# Reading an interface on the spore protease YyaC

Target, spore protease YyaC from Paenibacillaceae: MEDSAKWARVEKAGLQTFFEAVAAKFPAREEVVFLCIGSDRSTGDSLGPLAGSLLAEMGFPRVLGTLEHPCDSEQVGPILATLQEARCVVAIDACLGRAESTGLYLVRSGPLQPGQAIGQHLPPVGDYSVAAVVNTQGHKPYWIIQTTSLYRVLGMARTIADAAAAAWPGSEGPSAGTAGLMPGLPR

Starting binder, a 65-residue minibinder: MPLTPEEFLEALESGAIKKRSDEEFGFVPLSYLGEPMINAFEQAIAADDDDLIDALEDATDAFFR

Co-folded model of the target and the binder:
Amino acid sequence: MEDSAKWARVEKAGLQTFFEAVAAKFPAREEVVFLCIGSDRSTGDSLGPLAGSLLAEMGFPRVLGTLEHPCDSEQVGPILATLQEARCVVAIDACLGRAESTGLYLVRSGPLQPGQAIGQHLPPVGDYSVAAVVNTQGHKPYWIIQTTSLYRVLGMARTIADAAAAAWPGSEGPSAGTAGLMPGLPR
Amino acid sequence: MPLTPEEFLEALESGAIKKRSDEEFGFVPLSYLGEPMINAFEQAIAADDDDLIDALEDATDAFFR
């Protein structure tokens, strides 16, 4: 029985199990949109676009938010407006959390950050959520996100992408009918 | 249109921006907040406005606590 309101703290195996539960309901890669929120203007906020770029390179056909085209604060509203008819949106975002959660993932069957951003009411983000704890909350959070280890963030982004690929083993990139000469290029 | 540093500070201090965190795990998502925070600090730093930088640090410390 799904508990859509509660977060769970997981590592790589638990993240894969979480994605497998989503894939049981939406088994084709084409049925799932990965909404990867963030920008590359700090290492701490780059988890989403890094994961998005890796997911796209693995051949997931519906990824919003990559390093080249990030789902940043200006784009999240317009992007959400395009998703109102999507059946399954998995939101991926970085967060700051407790020391015991740093380097782990918070997951839930439910939206990531419902309701409100800077002077606006935005709709709930995602039907399923992954919040990657890229660093510990502490003094001077601007400087925390500017100095978060890129090695950690990239490793965390790769773990997300690997877990998703395991849960949706679908076609290998490139798409059927053409030999891929440049892995990760859109078809 | 990015918020000015003063607009971002006012949004934090007035409660116009709300923290959405789970009580059990106590985390703060960066979704809508990371880039506006970076924009505000970059502008205040470029202006060499130490009082504004200090105010931004205090307000974000309180918000992320």

The structures and the binding outcomes below are all computed, judged by how favorable a model finds each interface, and none has been measured.

## Helix 2 and the loop before it

What happens if the first candidate combines aspartate 22 to threonine, in a loop, with glutamate 35 to lysine, on helix 2?

Prediction: it binds about as well as the parent, which stays. Asp22 rests against the target's Trp7, and Thr22 has no lasting contact. Glu35 pairs with the target's Arg41 and hydrogen-bonds to Ser73, while Lys35 pairs with Asp72 and Glu74 instead. One set of charge pairings probably makes up for the other.

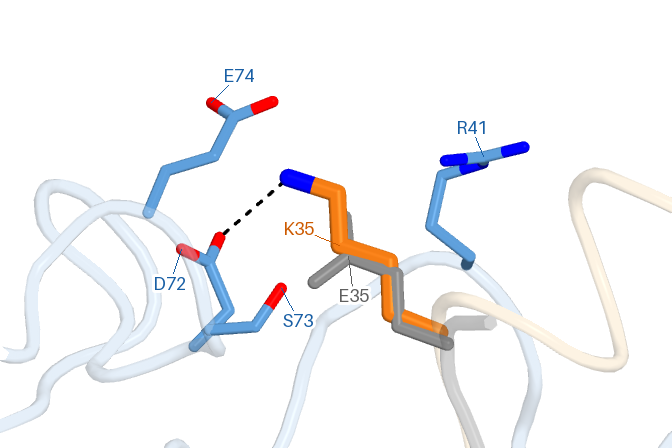
Close-up of glutamate 35 to lysine, with the old side chain gray, the new one orange, and the target's Arg41, Asp72, Ser73 and Glu74 blue. These views use one predicted model apiece and draw its polar contacts as dashes; the description keeps to bonds found in a majority of the models.

Next, alanine 16 to glutamate in the loop and isoleucine 45 to asparagine towards the end of helix 2. Does added polarity help?

Prediction: the candidate is predicted to bind worse, and the parent is kept. The backbone of Ala16 hydrogen-bonds to the target's Gln116; Glu16 only grazes Gly119, Gln120 and His121. Ile45 packs against the target's Trp143, whereas Asn45 lightly touches Tyr142. Lost apolar contact at 45 may contribute, but the two mutations are not separated.

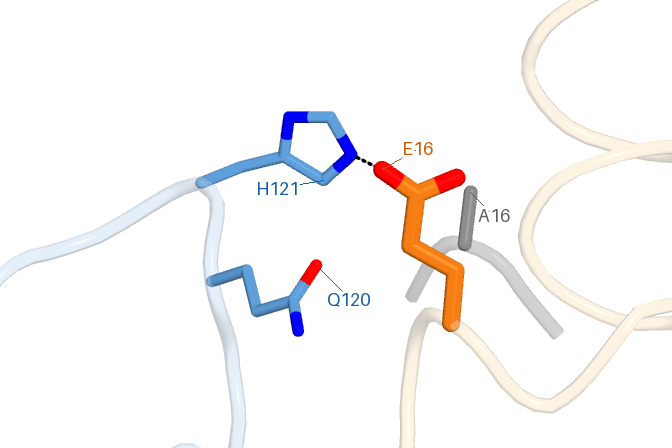
Close-up of alanine 16 to glutamate beside the target's Gln120 and His121.

Helix 2 again: how does the parent take proline 36 to histidine together with isoleucine 38 to threonine?

Prediction: this candidate is predicted to bind better and becomes the new parent. His36 keeps Pro36's contact with the target's Ser73 but gives up Ile118. Thr38 still lies against Arg41 and Tyr142, loses Ile145, and gains a hydrogen bond to Gln146. A small polar side chain plausibly suits the spot beside Gln146, though the credit belongs to the pair.

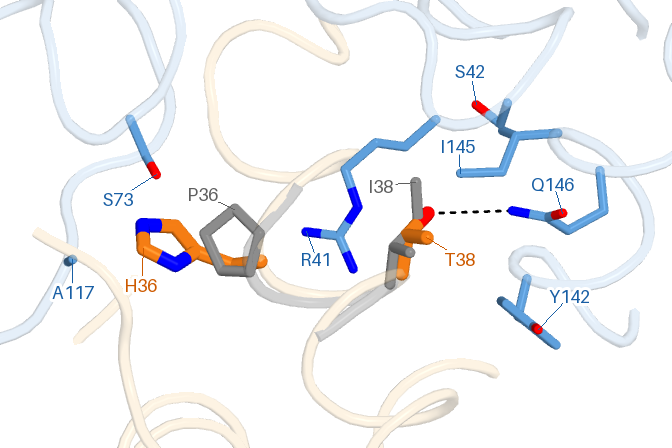
Close-up of proline 36 to histidine and isoleucine 38 to threonine, with the target's Arg41, Ser73, Tyr142, Ile145 and Gln146 among the residues drawn.

## The turn from the loop into helix 2

Leucine 30 to methionine sits at the end of the loop, and tyrosine 32 to phenylalanine at the start of helix 2. Do such close relatives change anything?

Prediction: hardly; binding is expected to be about the same, and the parent stays. Met30 keeps the backbone pairing with the target's Ala94 and touches Ala94 and Leu96, but no longer Cys95 or Ile145. Phe32 holds all of Tyr32's contacts except Cys71. Tyr32 shows no side-chain hydrogen bond, so losing its hydroxyl probably costs little.

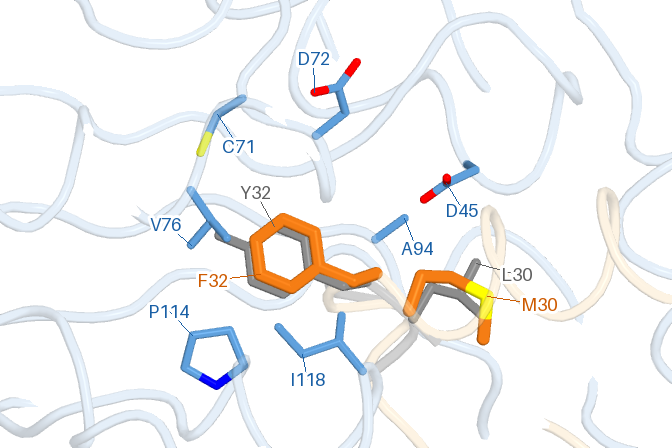
Close-up of leucine 30 to methionine and tyrosine 32 to phenylalanine, with the target's Asp72, Val76, Ala94 and Pro114 among the residues drawn.

Now four mutations at once: arginine 20 to leucine and phenylalanine 27 to isoleucine in the loop, tyrosine 32 to lysine and glutamate 42 to glutamine on helix 2. Can the interface absorb them?

Prediction: the candidate is predicted to bind far worse, so the parent stands. In the parent, Arg20 touches the target's Gln113, Phe27 fills a site lined by Trp7, Cys95, Leu106 and Ala131, Tyr32 reaches from Ile37 to Pro114, and Glu42 pairs with Arg41. The model cannot place the replacements reliably, so the contacts cannot say which mutation matters most.

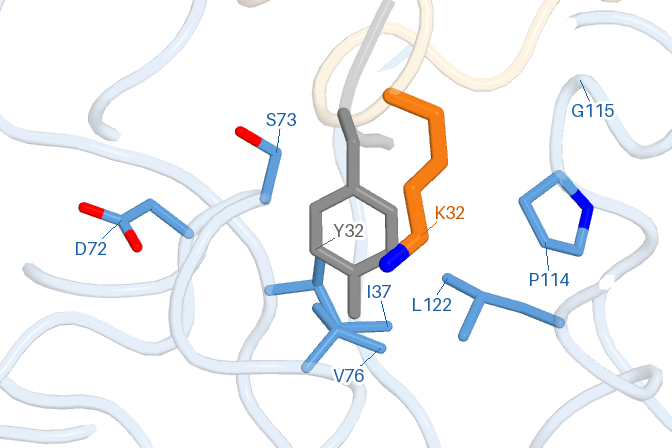
Close-up of tyrosine 32 to lysine, with the target's Ile37, Asp72, Ser73, Val76 and Pro114 among the residues drawn.

Suppose the loop gets a larger side chain, leucine 30 to phenylalanine, while helix 2 takes phenylalanine 41 to tyrosine. Is more surface more binding?

Prediction: the candidate is predicted to bind worse, and the parent remains. Phe30 keeps Leu30's contacts and adds the target's Asp45 and Val134, while Tyr41 stays on Tyr142. Nearby, Glu35 regains its salt bridge with Arg41 but loses its hydrogen bonds to Ser73. The contacts at the mutated positions do not explain the result; the extra bulk of Phe30 may disturb its neighbors.

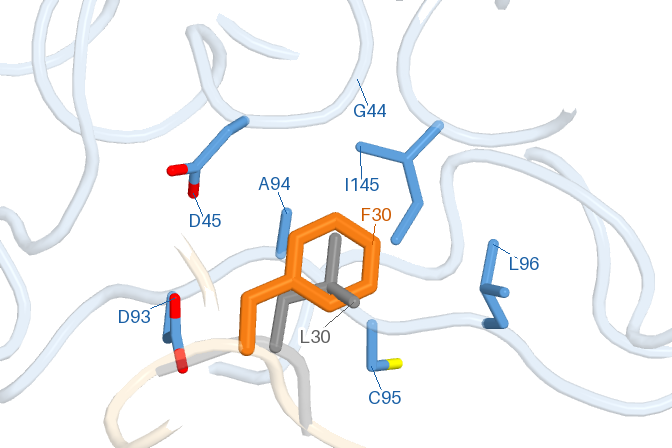
Close-up of leucine 30 to phenylalanine, with the target's Asp45, Asp93, Ala94, Leu96 and Ile145 among the residues drawn.

## The middle of helix 2 and the aromatic loop

What about proline 2 to asparagine near the start of the chain, with phenylalanine 41 to proline in helix 2?

Prediction: the candidate is predicted to bind far worse; the parent is unchanged. Asn2 actually gains a hydrogen bond to the target's Glu74, and Pro41 still touches Tyr142. Elsewhere, Thr38 loses its bond to Gln146. Proline fits poorly inside a helix, so a disturbed helix 2 is a reasonable inference, though not one the contacts prove.

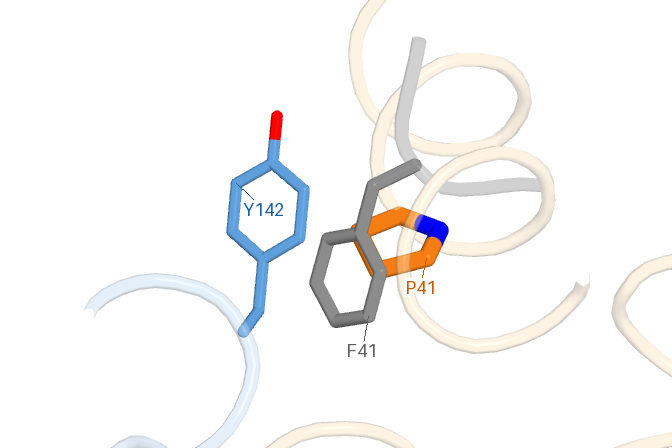
Close-up of phenylalanine 41 to proline beside the target's Tyr142.

Another set of four: glutamate 23 to serine and glutamate 24 to tyrosine in the loop, methionine 37 to aspartate on helix 2, and arginine 65 to alanine at the chain's end. Which contacts would you watch?

Prediction: the candidate is predicted to bind far worse, and the parent stays. Met37 packs against the target's Pro141, Tyr142 and Ile145; Asp37 just grazes Tyr142. Tyr24 loses the backbone hydrogen bond to Arg98, while positions 23 and 65 give up only slight contacts. A charged side chain probably suits the apolar site at 37 badly, but four changes came together.

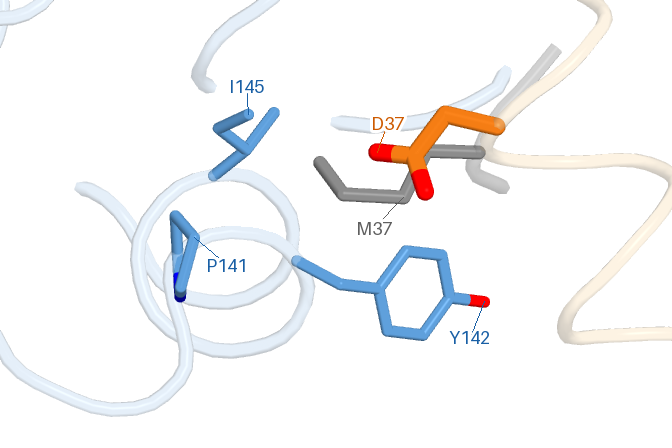
Close-up of methionine 37 to aspartate beside the target's Pro141, Tyr142 and Ile145.

Consider two aromatic positions, with phenylalanine 25 to tyrosine in the loop and phenylalanine 64 to methionine in helix 3. Does either need to be phenylalanine?

Prediction: apparently not, since binding is expected to be about the same; the parent is retained. Tyr25 keeps the contacts with the target's Trp7, Ala8, Arg9 and Leu106, and its backbone gains a hydrogen bond to Arg98. Met64 still covers Leu96 and Pro141 and keeps the backbone bond to Gln137. Both replacements are large enough to preserve the contact surface.

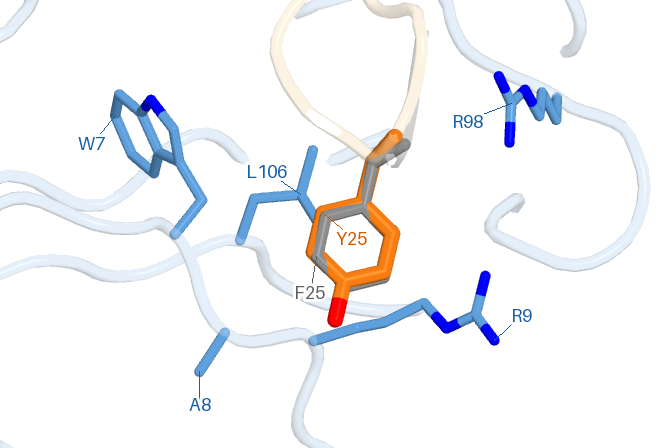
Close-up of phenylalanine 25 to tyrosine beside the target's Trp7, Ala8, Arg9, Arg98 and Leu106.

## The loop's core and the two ends of helix 2

Two loop positions now change together: phenylalanine 27 to isoleucine and leucine 30 to glutamate. How much rests on them?

Prediction: the candidate is predicted to bind far worse, and the parent holds. Ile27 keeps only a light touch on the target's Cys95 and Leu96. Glu30 loses the backbone pairing with Ala94 and the packing on Ala94, Cys95, Leu96 and Ile145, resting on Pro114 instead. Charge at 30 and lost aromatic surface at 27 are both plausible causes.

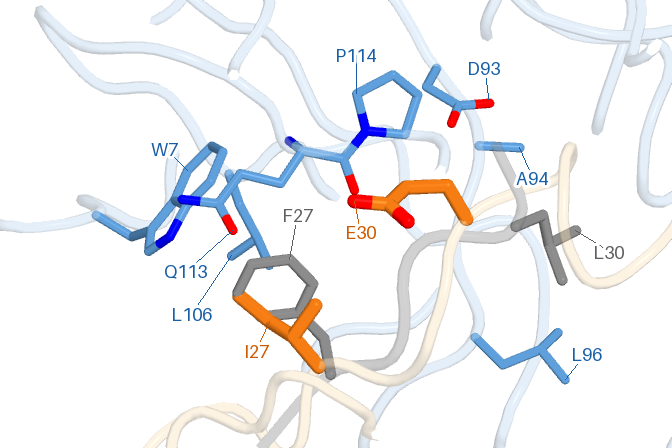
Close-up of phenylalanine 27 to isoleucine and leucine 30 to glutamate, with the target's Trp7, Ala94, Leu96, Leu106 and Pro114 among the residues drawn.

Can helix 2 reverse a charge? This candidate has glutamate 42 to lysine, plus alanine 16 to leucine in the loop.

Prediction: binding is expected to be about the same, and the parent stays. Leu16, like Ala16, only brushes the target's Gln116. Lys42 gives up the salt bridge with Arg41 and sits near that like charge, yet hydrogen-bonds to Arg41's backbone. That new bond may offset part of the loss.

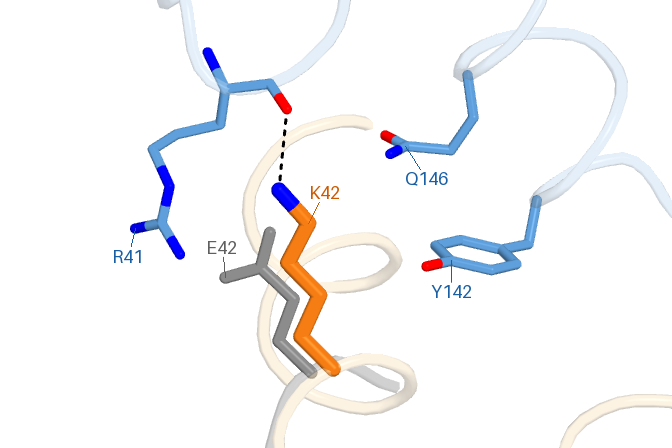
Close-up of glutamate 42 to lysine beside the target's Arg41, Tyr142 and Gln146.

Lysine 18 to glutamate is in the loop, and tyrosine 32 to leucine opens helix 2. What would a smaller, fully apolar residue do at 32?

Prediction: the candidate is predicted to bind better and is the new parent. Glu18 makes only light contact with the target's Gly115 and Gln116. Leu32 keeps Asp72, Ser73 and Val76, gains Ala117, and leaves Ile37, Cys71 and Pro114. A compact apolar side chain may simply fit better here, but the two mutations were not tested apart.

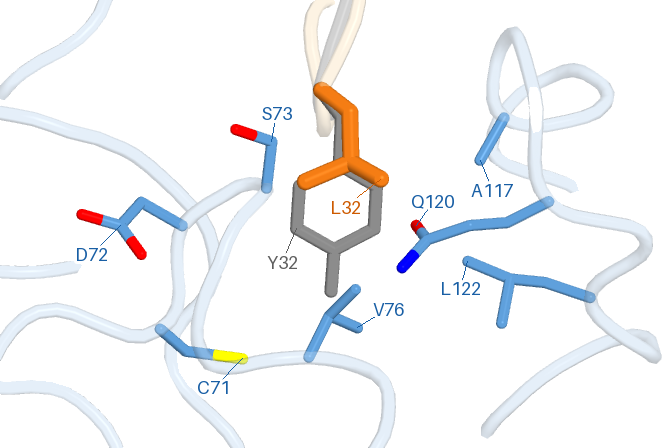
Close-up of tyrosine 32 to leucine, with the target's Cys71, Asp72, Ser73, Val76 and Ala117 among the residues drawn.

Are two of the binder's acids needed? Try glutamate 24 to isoleucine in the loop and glutamate 42 to asparagine on helix 2.

Prediction: binding is expected to be about the same, so the parent stays. The backbone of residue 24 keeps its hydrogen bond to the target's Arg98 whichever side chain is present. Asn42 exchanges the salt bridge with Arg41 for a hydrogen bond to Tyr142, a swap of polar partners that may roughly balance.

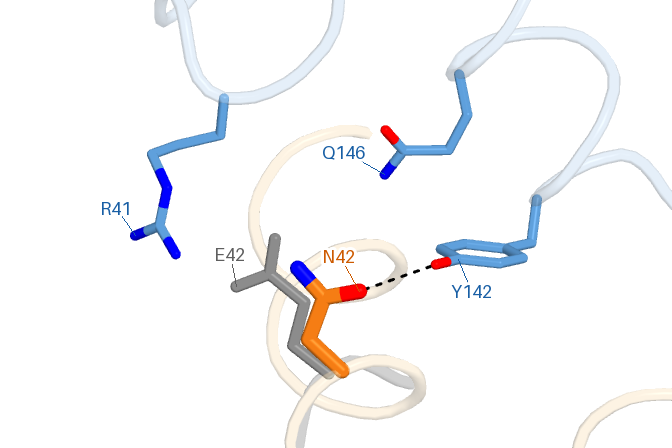
Close-up of glutamate 42 to asparagine beside the target's Arg41, Tyr142 and Gln146.

## The loop facing Arg108 and Gln113, and its neighbors

Here are arginine 20 to aspartate and serine 31 to glycine in the loop, leucine 33 to valine on helix 2, and aspartate 61 to threonine on helix 3. What does the set do?

Prediction: the candidate is predicted to bind better and becomes the parent. Arg20 merely touches the target's Gln113; Asp20 forms a salt bridge with Arg108, hydrogen-bonds to Gln113's backbone and also packs on Leu112. Gly31 keeps only its backbone bond to Asp93, Val33 brushes Pro114, and Thr61 keeps the bond to Lys140's backbone but loses His139. The opposite charge facing Arg108 is the likeliest help, though not an isolated one.

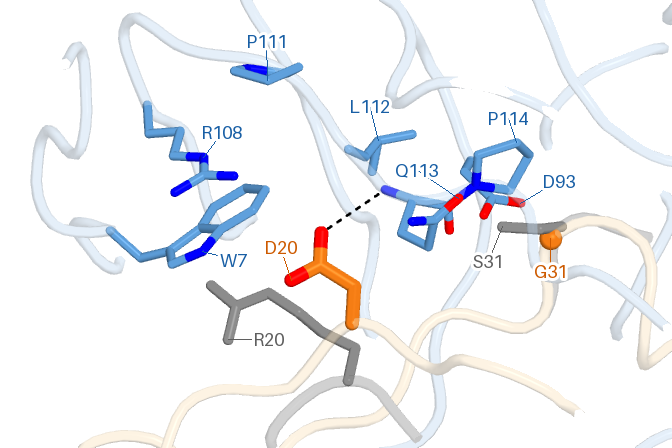
Close-up of arginine 20 to aspartate and serine 31 to glycine, with the target's Asp93, Arg108, Leu112, Gln113 and Pro114 among the residues drawn.

In this new setting, does leucine 30 to phenylalanine fare differently, now beside glutamate 23 to aspartate in the same loop?

Prediction: the candidate is predicted to bind worse, and the parent stays. Asp23 keeps the backbone bond to the target's Arg98. Phe30 keeps every contact of Leu30 and adds Gly44, Cys95 and Val134, so contacts alone do not explain the drop. Excess size at 30 remains a fair inference.

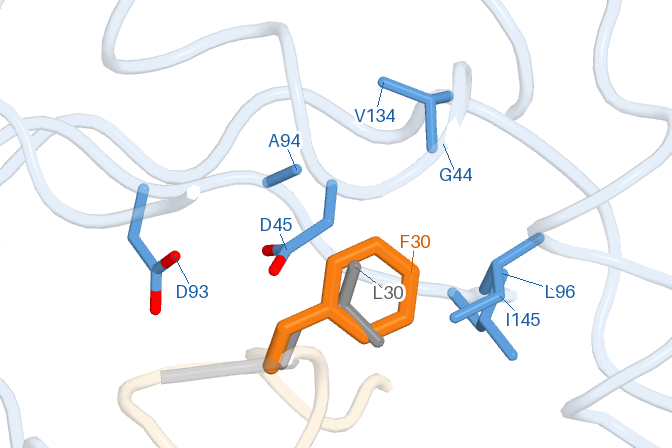
Close-up of leucine 30 to phenylalanine, with the target's Gly44, Asp45, Ala94, Leu96, Val134 and Ile145 among the residues drawn.

What if two charged side chains become apolar, through lysine 19 to leucine in the loop and glutamate 35 to alanine on helix 2?

Prediction: the candidate is predicted to bind worse; the parent is kept. Lys19 had only a faint contact with the target's Gln113, and Leu19 has none. Glu35 hydrogen-bonds to Ser73 and packs on Asp72, while Ala35 just skims Asp45 and Ser73. Alanine is too small and apolar to replace those bonds, a likely part of the cost.

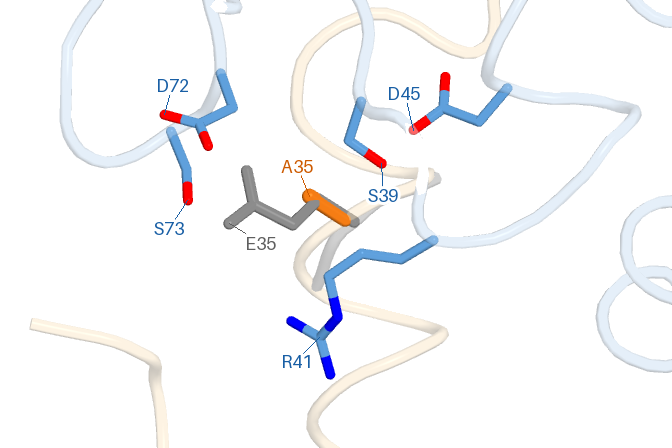
Close-up of glutamate 35 to alanine, with the target's Arg41, Asp45, Asp72 and Ser73 among the residues drawn.

Aspartate 20 to isoleucine and leucine 30 to serine swap polar for apolar and apolar for polar within one loop. Does the balance hold?

Prediction: no; the candidate is predicted to bind far worse, and the parent stays. Ile20 still packs on the target's Leu112 and Gln113 but loses the salt bridge with Arg108. Ser30 keeps the backbone pairing with Ala94 and hydrogen-bonds to Asp45, yet its packing on Ala94, Leu96 and Ile145 is gone. Both losses may count.

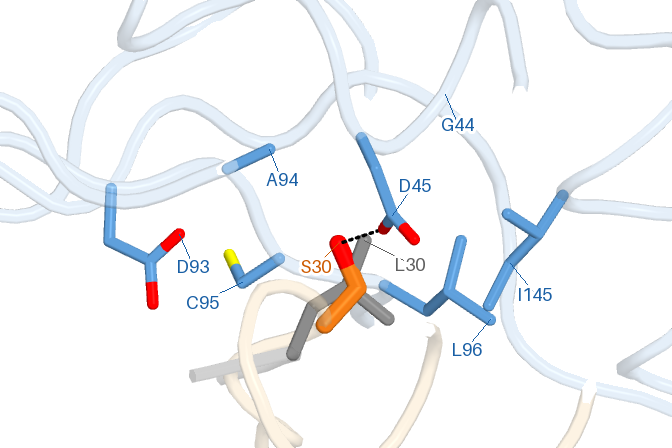
Close-up of leucine 30 to serine, with the target's Asp45, Ala94, Cys95, Leu96 and Ile145 among the residues drawn.

Finally, glycine 31 to serine in the loop and phenylalanine 41 to methionine on helix 2. Do restored hydrogen bonds pay?

Prediction: binding is expected to be about the same, and the parent stands. Ser31 adds hydrogen bonds to the target's Asp93 and to Gln113's backbone, and Met41 still packs on Tyr142. Meanwhile Thr38 loses its bond to Gln146, which may cancel some of the gain.

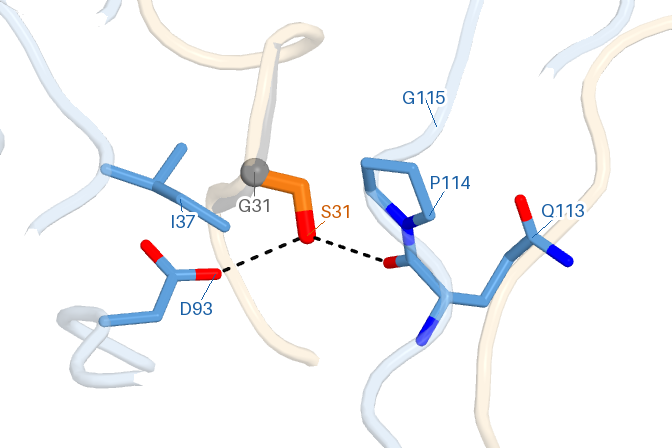
Close-up of glycine 31 to serine, with the target's Asp93, Gln113 and Pro114 among the residues drawn.

## What this target wants from a binder

The overall best is the candidate that introduced aspartate 20, glycine 31, valine 33 and threonine 61, on top of histidine 36, threonine 38, glutamate 18 and leucine 32. It is predicted to bind far better than the starting design.

Best design: MPLTPEEFLEALESGAIEKDSDEEFGFVPLGLVGEHMTNAFEQAIAADDDDLIDALEDATTAFFR

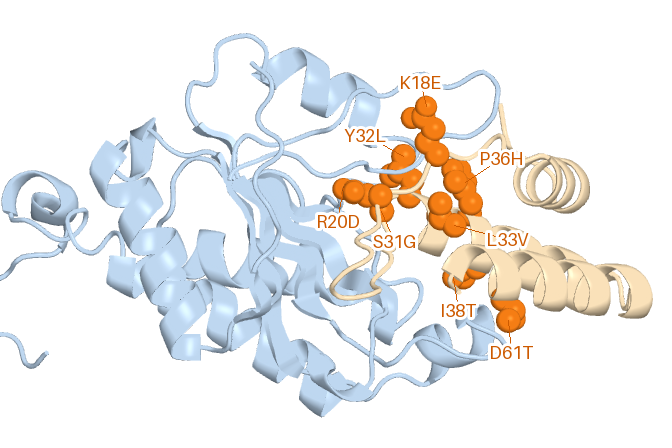
The whole final complex, with the target pale blue, the binder pale orange, and the side chains that differ from the start shown as orange spheres.

The predictions favor an apolar core in the binder's loop. Position 30 wants a mid-sized apolar side chain against the target's Ala94, Leu96 and Ile145: leucine serves, methionine is about equal, and the candidates with phenylalanine, serine or glutamate all fall behind. Position 27 favors phenylalanine, since both candidates with isoleucine do far worse, though never alone. Position 25 accepts phenylalanine or tyrosine beside Trp7, and 64 accepts phenylalanine or methionine.

On helix 2, the predictions favor leucine at 32, methionine at 37 and a polar residue that can reach Asp72 or Ser73 at 35. Threonine at 38 appears in the best design, but its bond to Gln146 comes and goes without a consistent effect. Position 41 tolerates methionine on Tyr142; proline there is best avoided. Position 42 is flexible, as lysine and asparagine match glutamate.

Near Arg108, an acid at position 20 looks favorable. What to avoid, with the caution that mutations came in groups, is charge in the apolar sites, excess bulk at 30, and trust in contact number alone.